User: Which surface of the target does this minibinder cover? The target is a nucleotidyltransferase.

Target sequence: MEDIIKEQLNRIEQEHGVKILYACESGSRAWGFPGTDSDYDVRFIYAAPVQHYLSIRDRRDVIELPVNEVLDVSGWDIRKALQLFLKSNPPLYEWLQSPICYKADPAFLKDMEYLMPVYFASRPGCHHYLNIALSTFENDLSGNEVKLKRYFYALRSILACLWIIENEVLPPMEFRLLRTLVGDQAWQNEVERLLEIKQSASEKTIVPVVPLLHAWLKDTIAFCKEKAAAIPSTQESIEPLDQLFKKYITSFS

Starting binder, 90 residues: MSRYELFKEIREEFFERFEEYIRENLDNPEKAEELIGLVGLALENIDAEPPDLIASRLAGGAKFFDPGAPEKRENFKELARQWERKAEER

Here is the predicted structure of the unmutated complex.
């Protein structure tokens, strides 16, 4: 599959006249809990030639391939990516640390890695992760049996929120790192059991609710809600991002 | 119509609907602007994340409304469900 993905990325560059600066795997494969029927979700960042940006014409800032049952490939223009980076867009910050990289301009990746801890804002980051966890807990985890994927959405999201609260830095993308926040062995044993089920499970797999995890989720969501409300707002200068934008559109053409 | 063009249309429609609802139903202006920003950012991910994950980010914003006003919270969550249904119809 990796060779097919890399071939598709090369074809995108040729057909659209762009340079792909970074391409990675996203979703459950990158988070570390794929099921047997998990797709390949490929996300990339590209730059167009400078004349593309020197126009009064509205132009697309996304390139996408037709989605099929196995492969979803979509990418953002660098201008769009940097605007979302300034706003602490959580998917973008996760992509830039994905454990599965298909293509990278080393200078671009290094520049972004340097800027990530400067630009990632704890307040909006916490709210975005907390919103997933709270909504999932209330709407999807309230019955006696629940979809296994919704458990992992809630667990990963609240652990990411807790990571920001406790460490004041960008949380890791991978669940195996996030789960190290919880020292309780009974909790770890229940999560390990669910991970073992997930490895052989489909997207539709249903499991009984786990009372230990349910209680922990309820308490941790309440804690994170209180703490997130107290995080001060921060604002970072657009100028370094604008300079980086100019660097990559002018060096390309 | 491509996925990008369809998603752009529902993103613009629903951002306006969310903004109007928030400004009419959330009394604290600073909280309103914050929630509008969070909604806007979540809707900009329509090209990158599955609709159910985005809908969860949107629905969780109901926490900004007074717990003593459950109708306002539920109406906000319903707006997120309406967005999700539109996004999944493609």
């Amino acid at each position: 599959m990796e060779d097919i993905i890399k071939e598709q990325l090369n074809r995108i560059e040729q057909e659209h006249g762009v340079k792909i600066l970074y391409a990675c795997e996203s979703g459950s494969r990158a988070w570390g809990f794929p099921g047997t029927d998990s797709d390949y979700d490929v996300r990339f960042i590209y730059a167009a030639p400078v004349q593309h940006y020197l126009s009064i014409r509205d132009r697309r800032d996304v390139i996408e391939l037709p989605v099929n049952e196995v492969l979803d490939v979509s990418g953002w223009d660098i201008r769009k990516a940097l605007q979302l980076f300034l706003k602490s867009n959580p998917p973008l910050y996760e992509w830039l640390q994905s454990p599965i990289c298909y293509k990278a301009d080393p200078a671009f990746l290094k520049d972004m890695e340097y800027l990530m801890p400067v630009y990632f804002a704890s307040r909006p980051g916490c709210h975005h992760y907390l919103n997933i966890a709270l909504s999932t807990f209330e709407n999807d985890l309230s019955g006696n049996e629940v979809k296994l994927k919704r458990y992992f959405y809630a667990l990963r999201s609240i652990l990411a929120c807790l990571w920001i609260i406790e460490n004041e830095v960008l949380p890791p993308m991978e669940f195996r790192l996030l789960r190290t926040l919880v020292g309780d062995q009974a909790w770890q044993n229940e999560v390990e059991r669910l991970l073992e089920i997930k490895q052989s499970a489909s997207e539709k797999t249903i499991v009984p609710v786990v009372p230990l995890l349910h209680a922990w989720l309820k308490d941790t969501i309440a804690f994170c809600k209180e703490k997130a409300a107290a995080i001060p707002s921060t604002q970072e200068s657009i100028e370094p991002l604008d300079q980086l934008f100019k660097k990559y559109i002018t060096s390309f053409s | 119509m491509s996925r990008y063009e369809l998603f752009k249309e529902i993103r613009e429609e629903f951002f306006e609907r969310f903004e109007e609802y928030i400004r009419e139903n959330l009394d604290n202006p600073e909280k309103a602007e914050e929630l509008i920003g969070l909604v806007g950012l979540a809707l900009e991910n329509i090209d990158a994340e599955p609709p159910d994950l985005i809908a969860s980010r949107l629905a969780g914003g109901a926490k900004f409304f007074d717990p003593g006003a459950p109708e306002k919270r539920e109406n906000f969550k319903e707006l997120a469900r309406q967005w999700e249904r539109k996004a999944e119809e493609r």

Advisor: It covers a mostly helical surface, with strands and loops along one side. Binder helix 2 lies against target K87, N89 and P124, the following loop reaches target W76 and W95, and helix 3 runs over target L130, I132 and L134, beside the positively charged K149 and R150. All structures and outcomes here are computed, and none is measured.

User: Tell me if S56K compromises binding.

Advisor: Yes, predicted binding is severely compromised. Binder S56, in helix 3, rests against target I132 and hydrogen-bonds to target R150. The lysine variant cannot be placed reliably on the target, so its contacts are unknown. A long, positive side chain probably suits neither the space nor the neighbouring arginine. The starting design remains the running best.

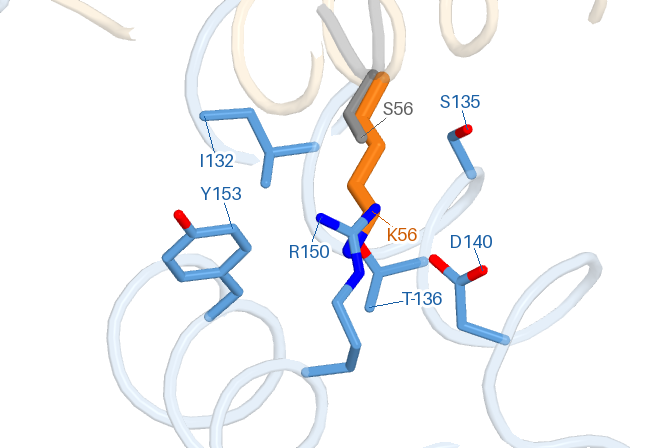
S56K laid onto the earlier pose near target I132 and R150, with the old side chain gray, the new one orange and target residues blue. Dashes in these pictures mark polar contacts in a single prediction; the text follows the consensus of the predictions, so the two can differ.

User: How would binding shift if the binder took on E49Y?

Advisor: It is predicted to stay about the same. In the binder's loop, E49 touches target P91. Tyrosine keeps that contact, adds packing against target W31 and H128, and hydrogen-bonds to target E94, H128 and R156. However, binder L38 and L41 lose touch with H128, which may offset the gains. E49 stays.

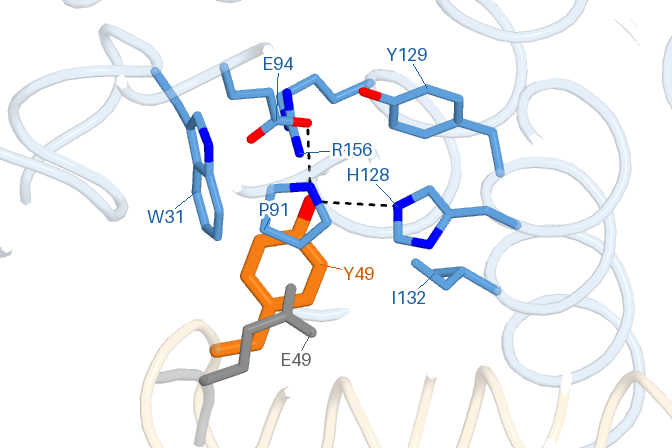
E49Y with target W31, P91, E94, H128 and R156.

User: Does the D52W variant still hold onto the target as well as before?

Advisor: No, it is predicted to hold on far less well. Binder D52, in helix 3, forms salt bridges with target K149 and R150. Tryptophan lies against target R150 and Y153 but cannot pair with a charge. Added bulk appears to be a poor exchange for those bridges, so D52 is retained.

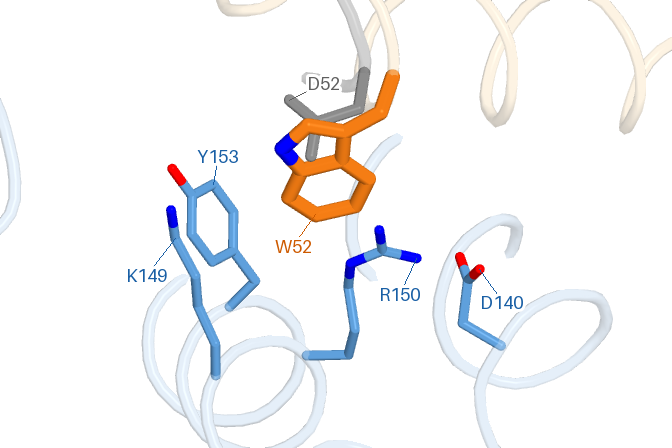
D52W beside target K149, R150 and Y153.

User: Evaluate the effect of K63R on affinity for the target.

Advisor: Predicted affinity drops sharply. Binder K63, in helix 3, hydrogen-bonds to target H127 and N131 and lies across L130 and L134. Arginine bonds to N131 and S135 and keeps only the L134 packing, while binder E34 loses its salt bridge to target R123. The charge is unchanged, so the broader tip may be disturbing the fit. The substitution is dropped.

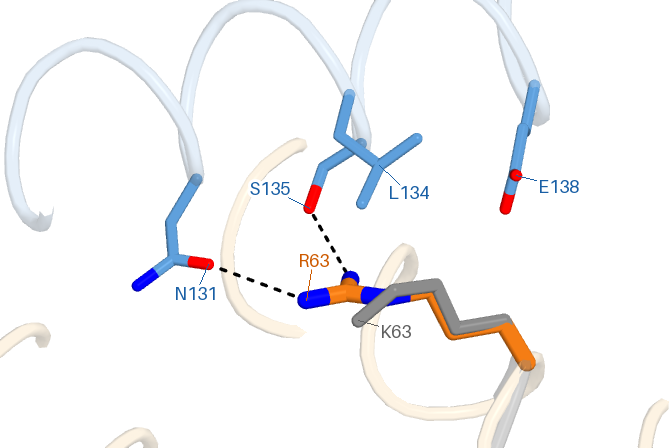
K63R near target N131, L134 and S135, with the old binder laid onto the new pose.

User: Does K63L compromise binding?

Advisor: It doesn't; it strengthens predicted binding. Leucine gives up the hydrogen bonds to target H127 and N131 but stays against L130 and L134. The gain comes even though binder R3 and Y4 lose some polar contacts. Together with the arginine result, this suggests that the target's leucine patch prefers a compact, nonpolar partner. K63L joins the running best.

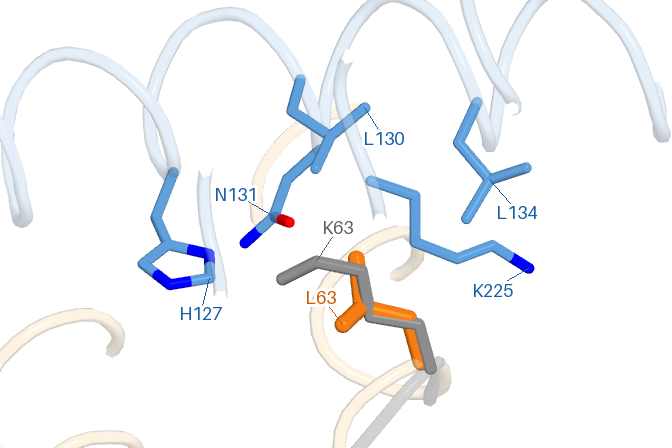
K63L with target H127, L130, N131 and L134.

User: How would binding shift with D52E added?

Advisor: It would probably not shift, according to the prediction. In the running best, binder D52 pairs with target K149 and R150 and hydrogen-bonds to Y153. The longer glutamate keeps the K149 bridge and the Y153 bond but merely touches R150, and binder S56 loses its bond to that arginine. Keeping the negative charge seems to be enough. D52 stays.

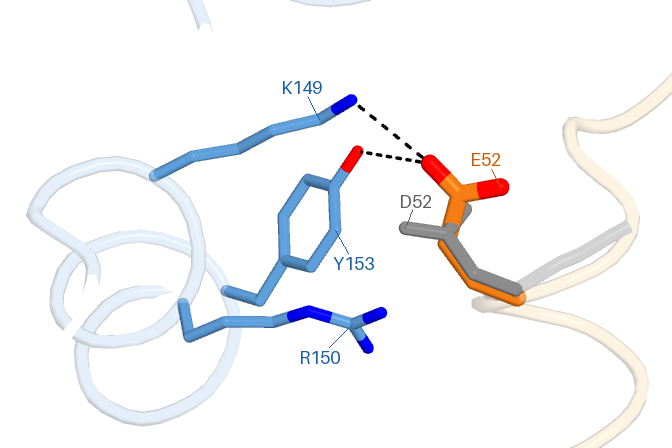
D52E facing target K149, R150 and Y153.

User: Does the Y4R variant hold on as well as the running best?

Advisor: Yes, about as well in the prediction. Binder Y4, in helix 1, lies against target R60 and V62 and hydrogen-bonds to D61. Arginine retains only the R60 contact, which suggests that the tyrosine's other interactions contribute little. Y4 is kept.

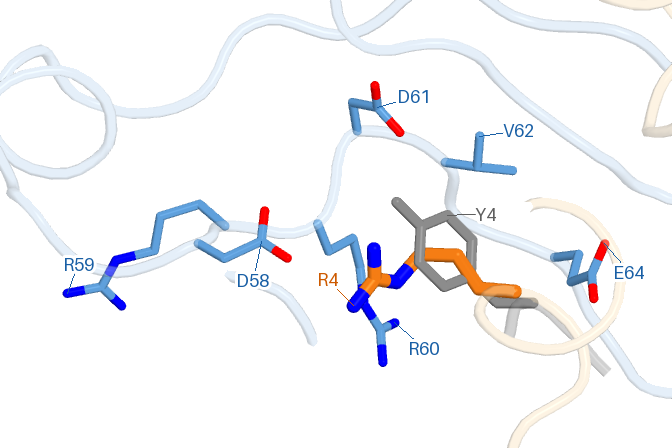
Y4R alongside target R60, D61 and V62.

User: Evaluate what R57D does to affinity.

Advisor: Predicted affinity increases. Binder R57, in helix 3, hydrogen-bonds to target H128 and sits against H128 and I132. Aspartate preserves all of this and adds a backbone hydrogen bond to target N131, while binder N45 gains contact with target P91. These modest changes don't fully explain the result, though a negative charge may better suit a target face carrying K149 and R150. R57D is carried forward with K63L.

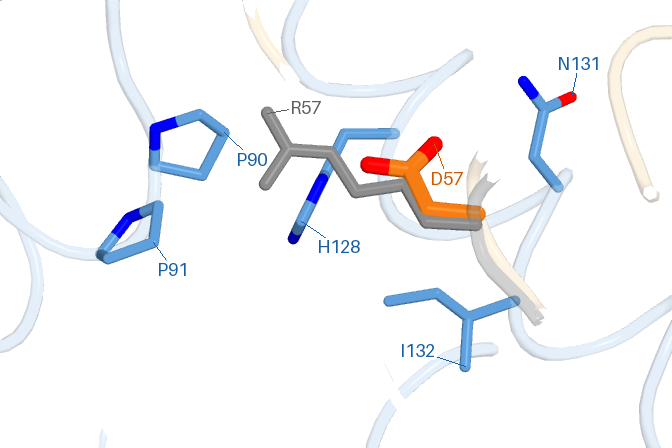
R57D with target H128, N131 and I132.

User: Tell me whether L41W compromises binding.

Advisor: Yes, modelled binding is much weaker. Binder L41, in helix 2, fits against target K87 and N89. Tryptophan also reaches target P90, P124 and H128, but the binder shifts, and its D47 and D57 lose hydrogen bonds to target W76 and N131, respectively. The large ring probably pushes the rest of the interface out of position. L41 stays.

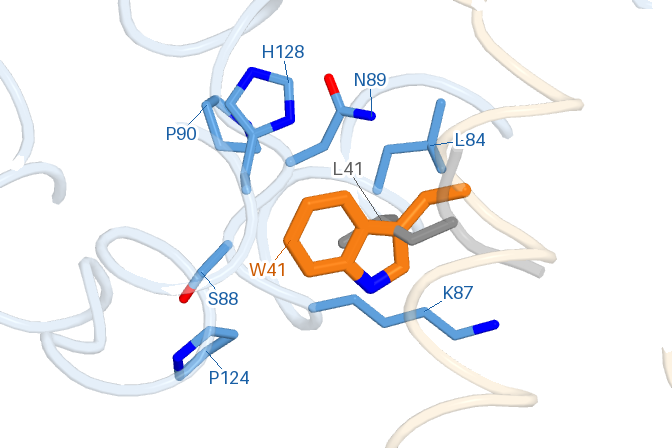
L41W among target K87, N89, P90, P124 and H128.

User: How would binding shift with D52E, now that the binder carries R57D?

Advisor: No real shift is expected. Glutamate again trades the salt bridge to target R150 for simple contact, while keeping the bridge to K149 and its interactions with Y153. Binder S56 again loses its bond to R150. Either acid seems to serve in both backgrounds, and the running best keeps D52.

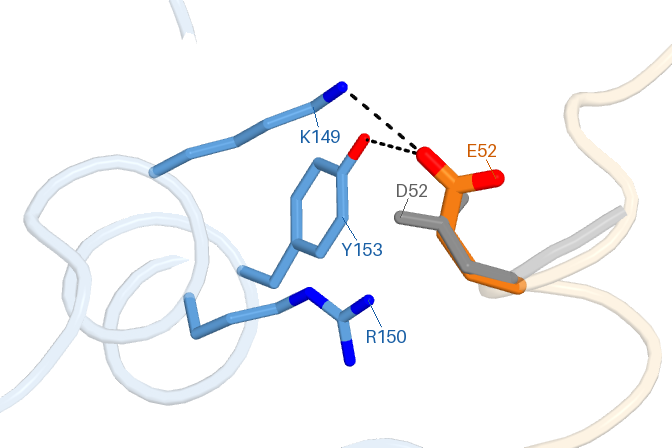
D52E in the R57D background, beside target K149, R150 and Y153.

User: Does the L53N variant hold onto the target as well as before?

Advisor: No, its predicted hold is weaker. Binder L53, in helix 3, nestles among target W31, I132 and Y153. Asparagine hydrogen-bonds to target R150 and still touches Y153, but leaves W31 and I132, and binder D52 loses contact with Y153. The new polar bond apparently cannot replace the hydrophobic packing, so L53 remains.

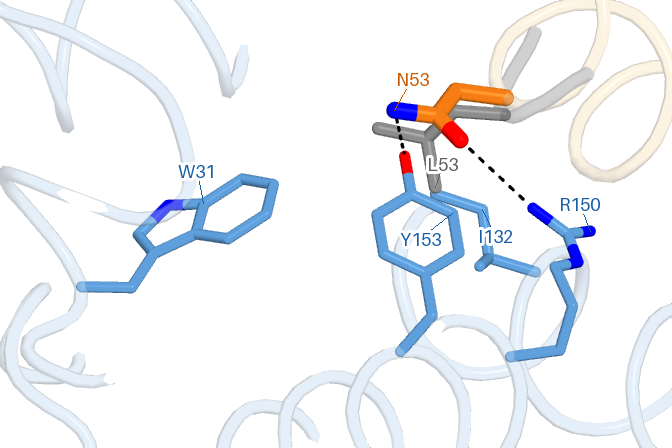
L53N with target W31, I132, R150 and Y153.

User: Evaluate the effect of L53W on affinity.

Advisor: Computed affinity falls steeply. No dependable bound arrangement emerges, so there are no new contacts to compare. Tryptophan is probably too large for the space leucine fills between target W31, I132 and Y153. Taken with the asparagine result, this suggests that both size and nonpolar character matter. The running best is unchanged.

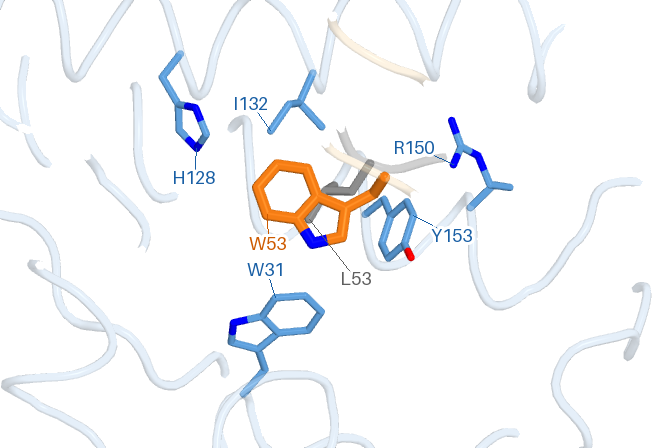
L53W laid onto the earlier pose, among target W31, I132 and Y153.

User: Tell me if G61M compromises binding.

Advisor: No, predicted binding is intact. Binder G61, in helix 3, only grazes target N131, and methionine does no more. Binder D57 changes how it hydrogen-bonds to N131, and binder L63 slips off target L130, with no net effect. The added side chain seems to find little to engage, so G61 stays.

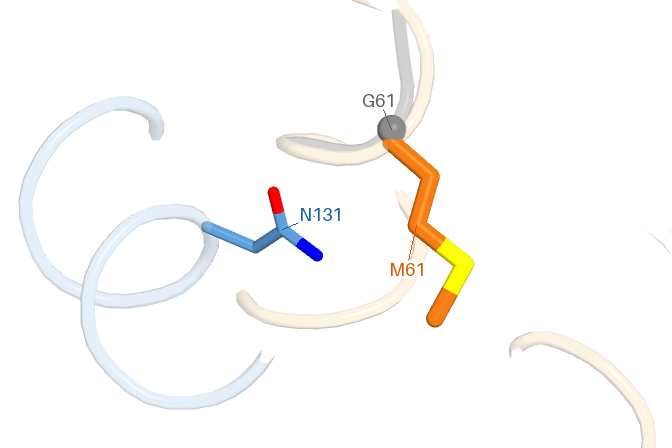
G61M near target N131.

User: How would binding change if the binder took on F64I?

Advisor: It is expected to stay about level. Binder F64, in helix 3, leans on target H127, whereas isoleucine makes no consistent contact with the target. The ring's contact therefore looks dispensable, at least with another hydrophobic residue in its place. F64 is retained.

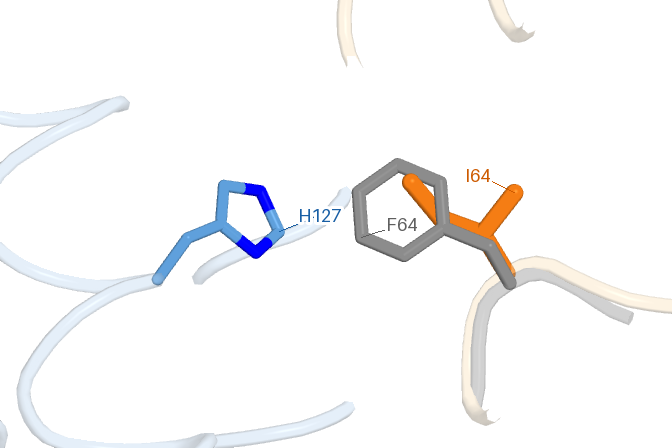
F64I near target H127.

User: Does the S56A variant still hold on as well?

Advisor: Yes, just as well by prediction. Alanine keeps serine's contact with target I132 and loses the hydrogen bond to target R150, while binder D52 gains packing against that arginine. Set beside S56K, this suggests that small size matters more here than the hydroxyl. S56 stays in the running best.

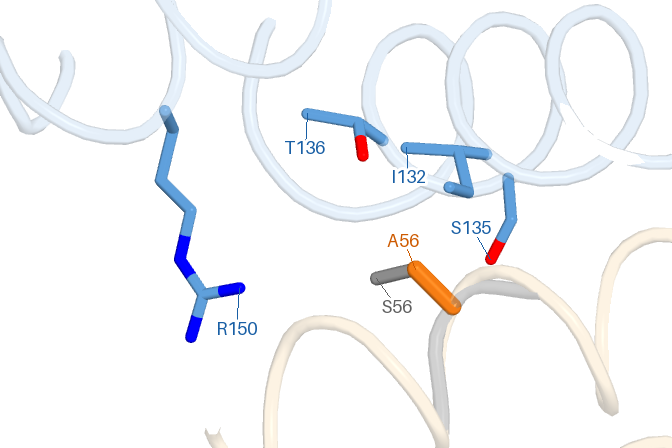
S56A with target I132, S135, T136 and R150.

User: Evaluate how F64N affects affinity.

Advisor: Predicted affinity decreases greatly. Phenylalanine rests on target H127, while the asparagine variant has no trustworthy placement. Losing that contact is an unlikely explanation, because isoleucine loses it harmlessly. The position may need a hydrophobic side chain to support the binder's own fold, though the interface contacts cannot establish that. F64 stays.

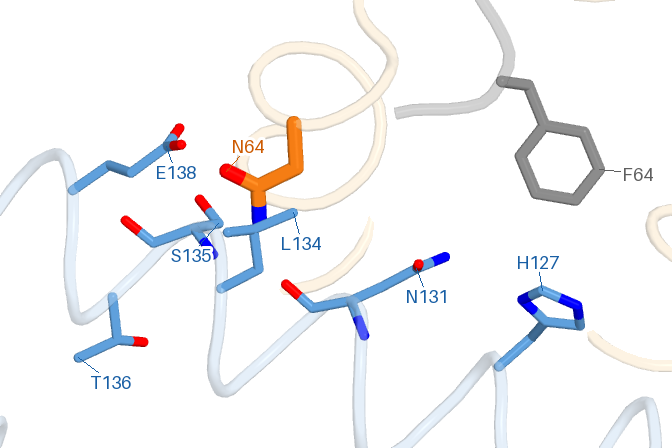
F64N laid onto the earlier pose, with target H127, N131 and L134.

User: Does N45T compromise binding?

Advisor: Yes, predicted binding suffers badly. Binder N45, in helix 2, hydrogen-bonds to target N89 and touches P91. With threonine, the binder's position is too uncertain to assign contacts. Threonine is also polar, but its shorter, branched side chain may miss N89 or sit poorly in the helix. N45 is kept.

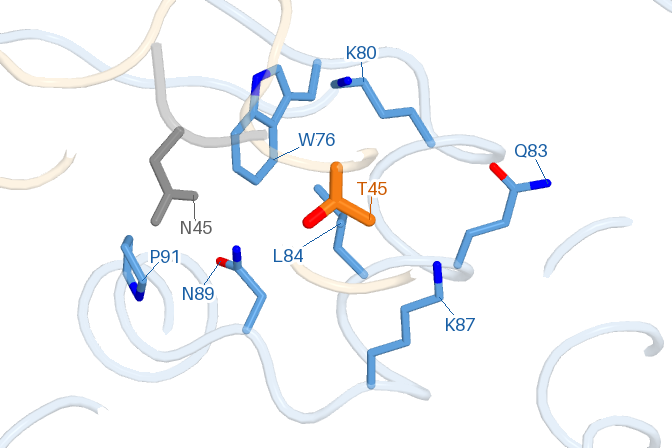
N45T laid onto the earlier pose, near target L84, N89 and P91.

User: Which design comes out best overall?

Advisor: The K63L+R57D variant does. Its predicted binding is far better than that of the starting design, and its interface is modelled with confidence.

Final sequence: MSRYELFKEIREEFFERFEEYIRENLDNPEKAEELIGLVGLALENIDAEPPDLIASDLAGGALFFDPGAPEKRENFKELARQWERKAEER

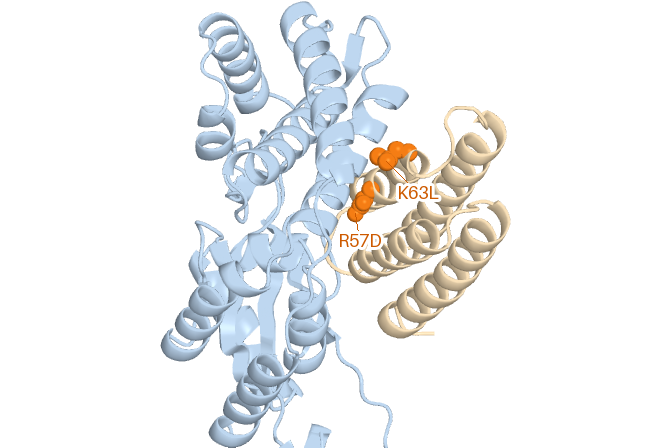
The whole final complex, with the target pale blue, the binder pale orange and the K63L+R57D side chains as orange spheres.

User: What does this target want from a binder?

Advisor: The predictions favor a helix 3 that combines snug hydrophobic packing with negative charge. That means binder L53 among target W31, I132 and Y153, and binder L63 against target L130 and L134. It also means either acid at binder position 52, facing target K149 and R150, and aspartate over arginine at 57, near target H128. Binder position 56 does best small, as serine or alanine, and 64 hydrophobic, as phenylalanine or isoleucine. In helix 2, the favored residues are L41 and N45, both next to target N89. The substitutions tried at binder positions 4, 49 and 61 make little difference.

The predictions disfavor tryptophan at binder positions 41, 52 and 53, lysine at 56, arginine at 63, asparagine at 53 and 64, and threonine at 45. Matching size and chemistry to each patch appears to count for more than reaching extra target residues.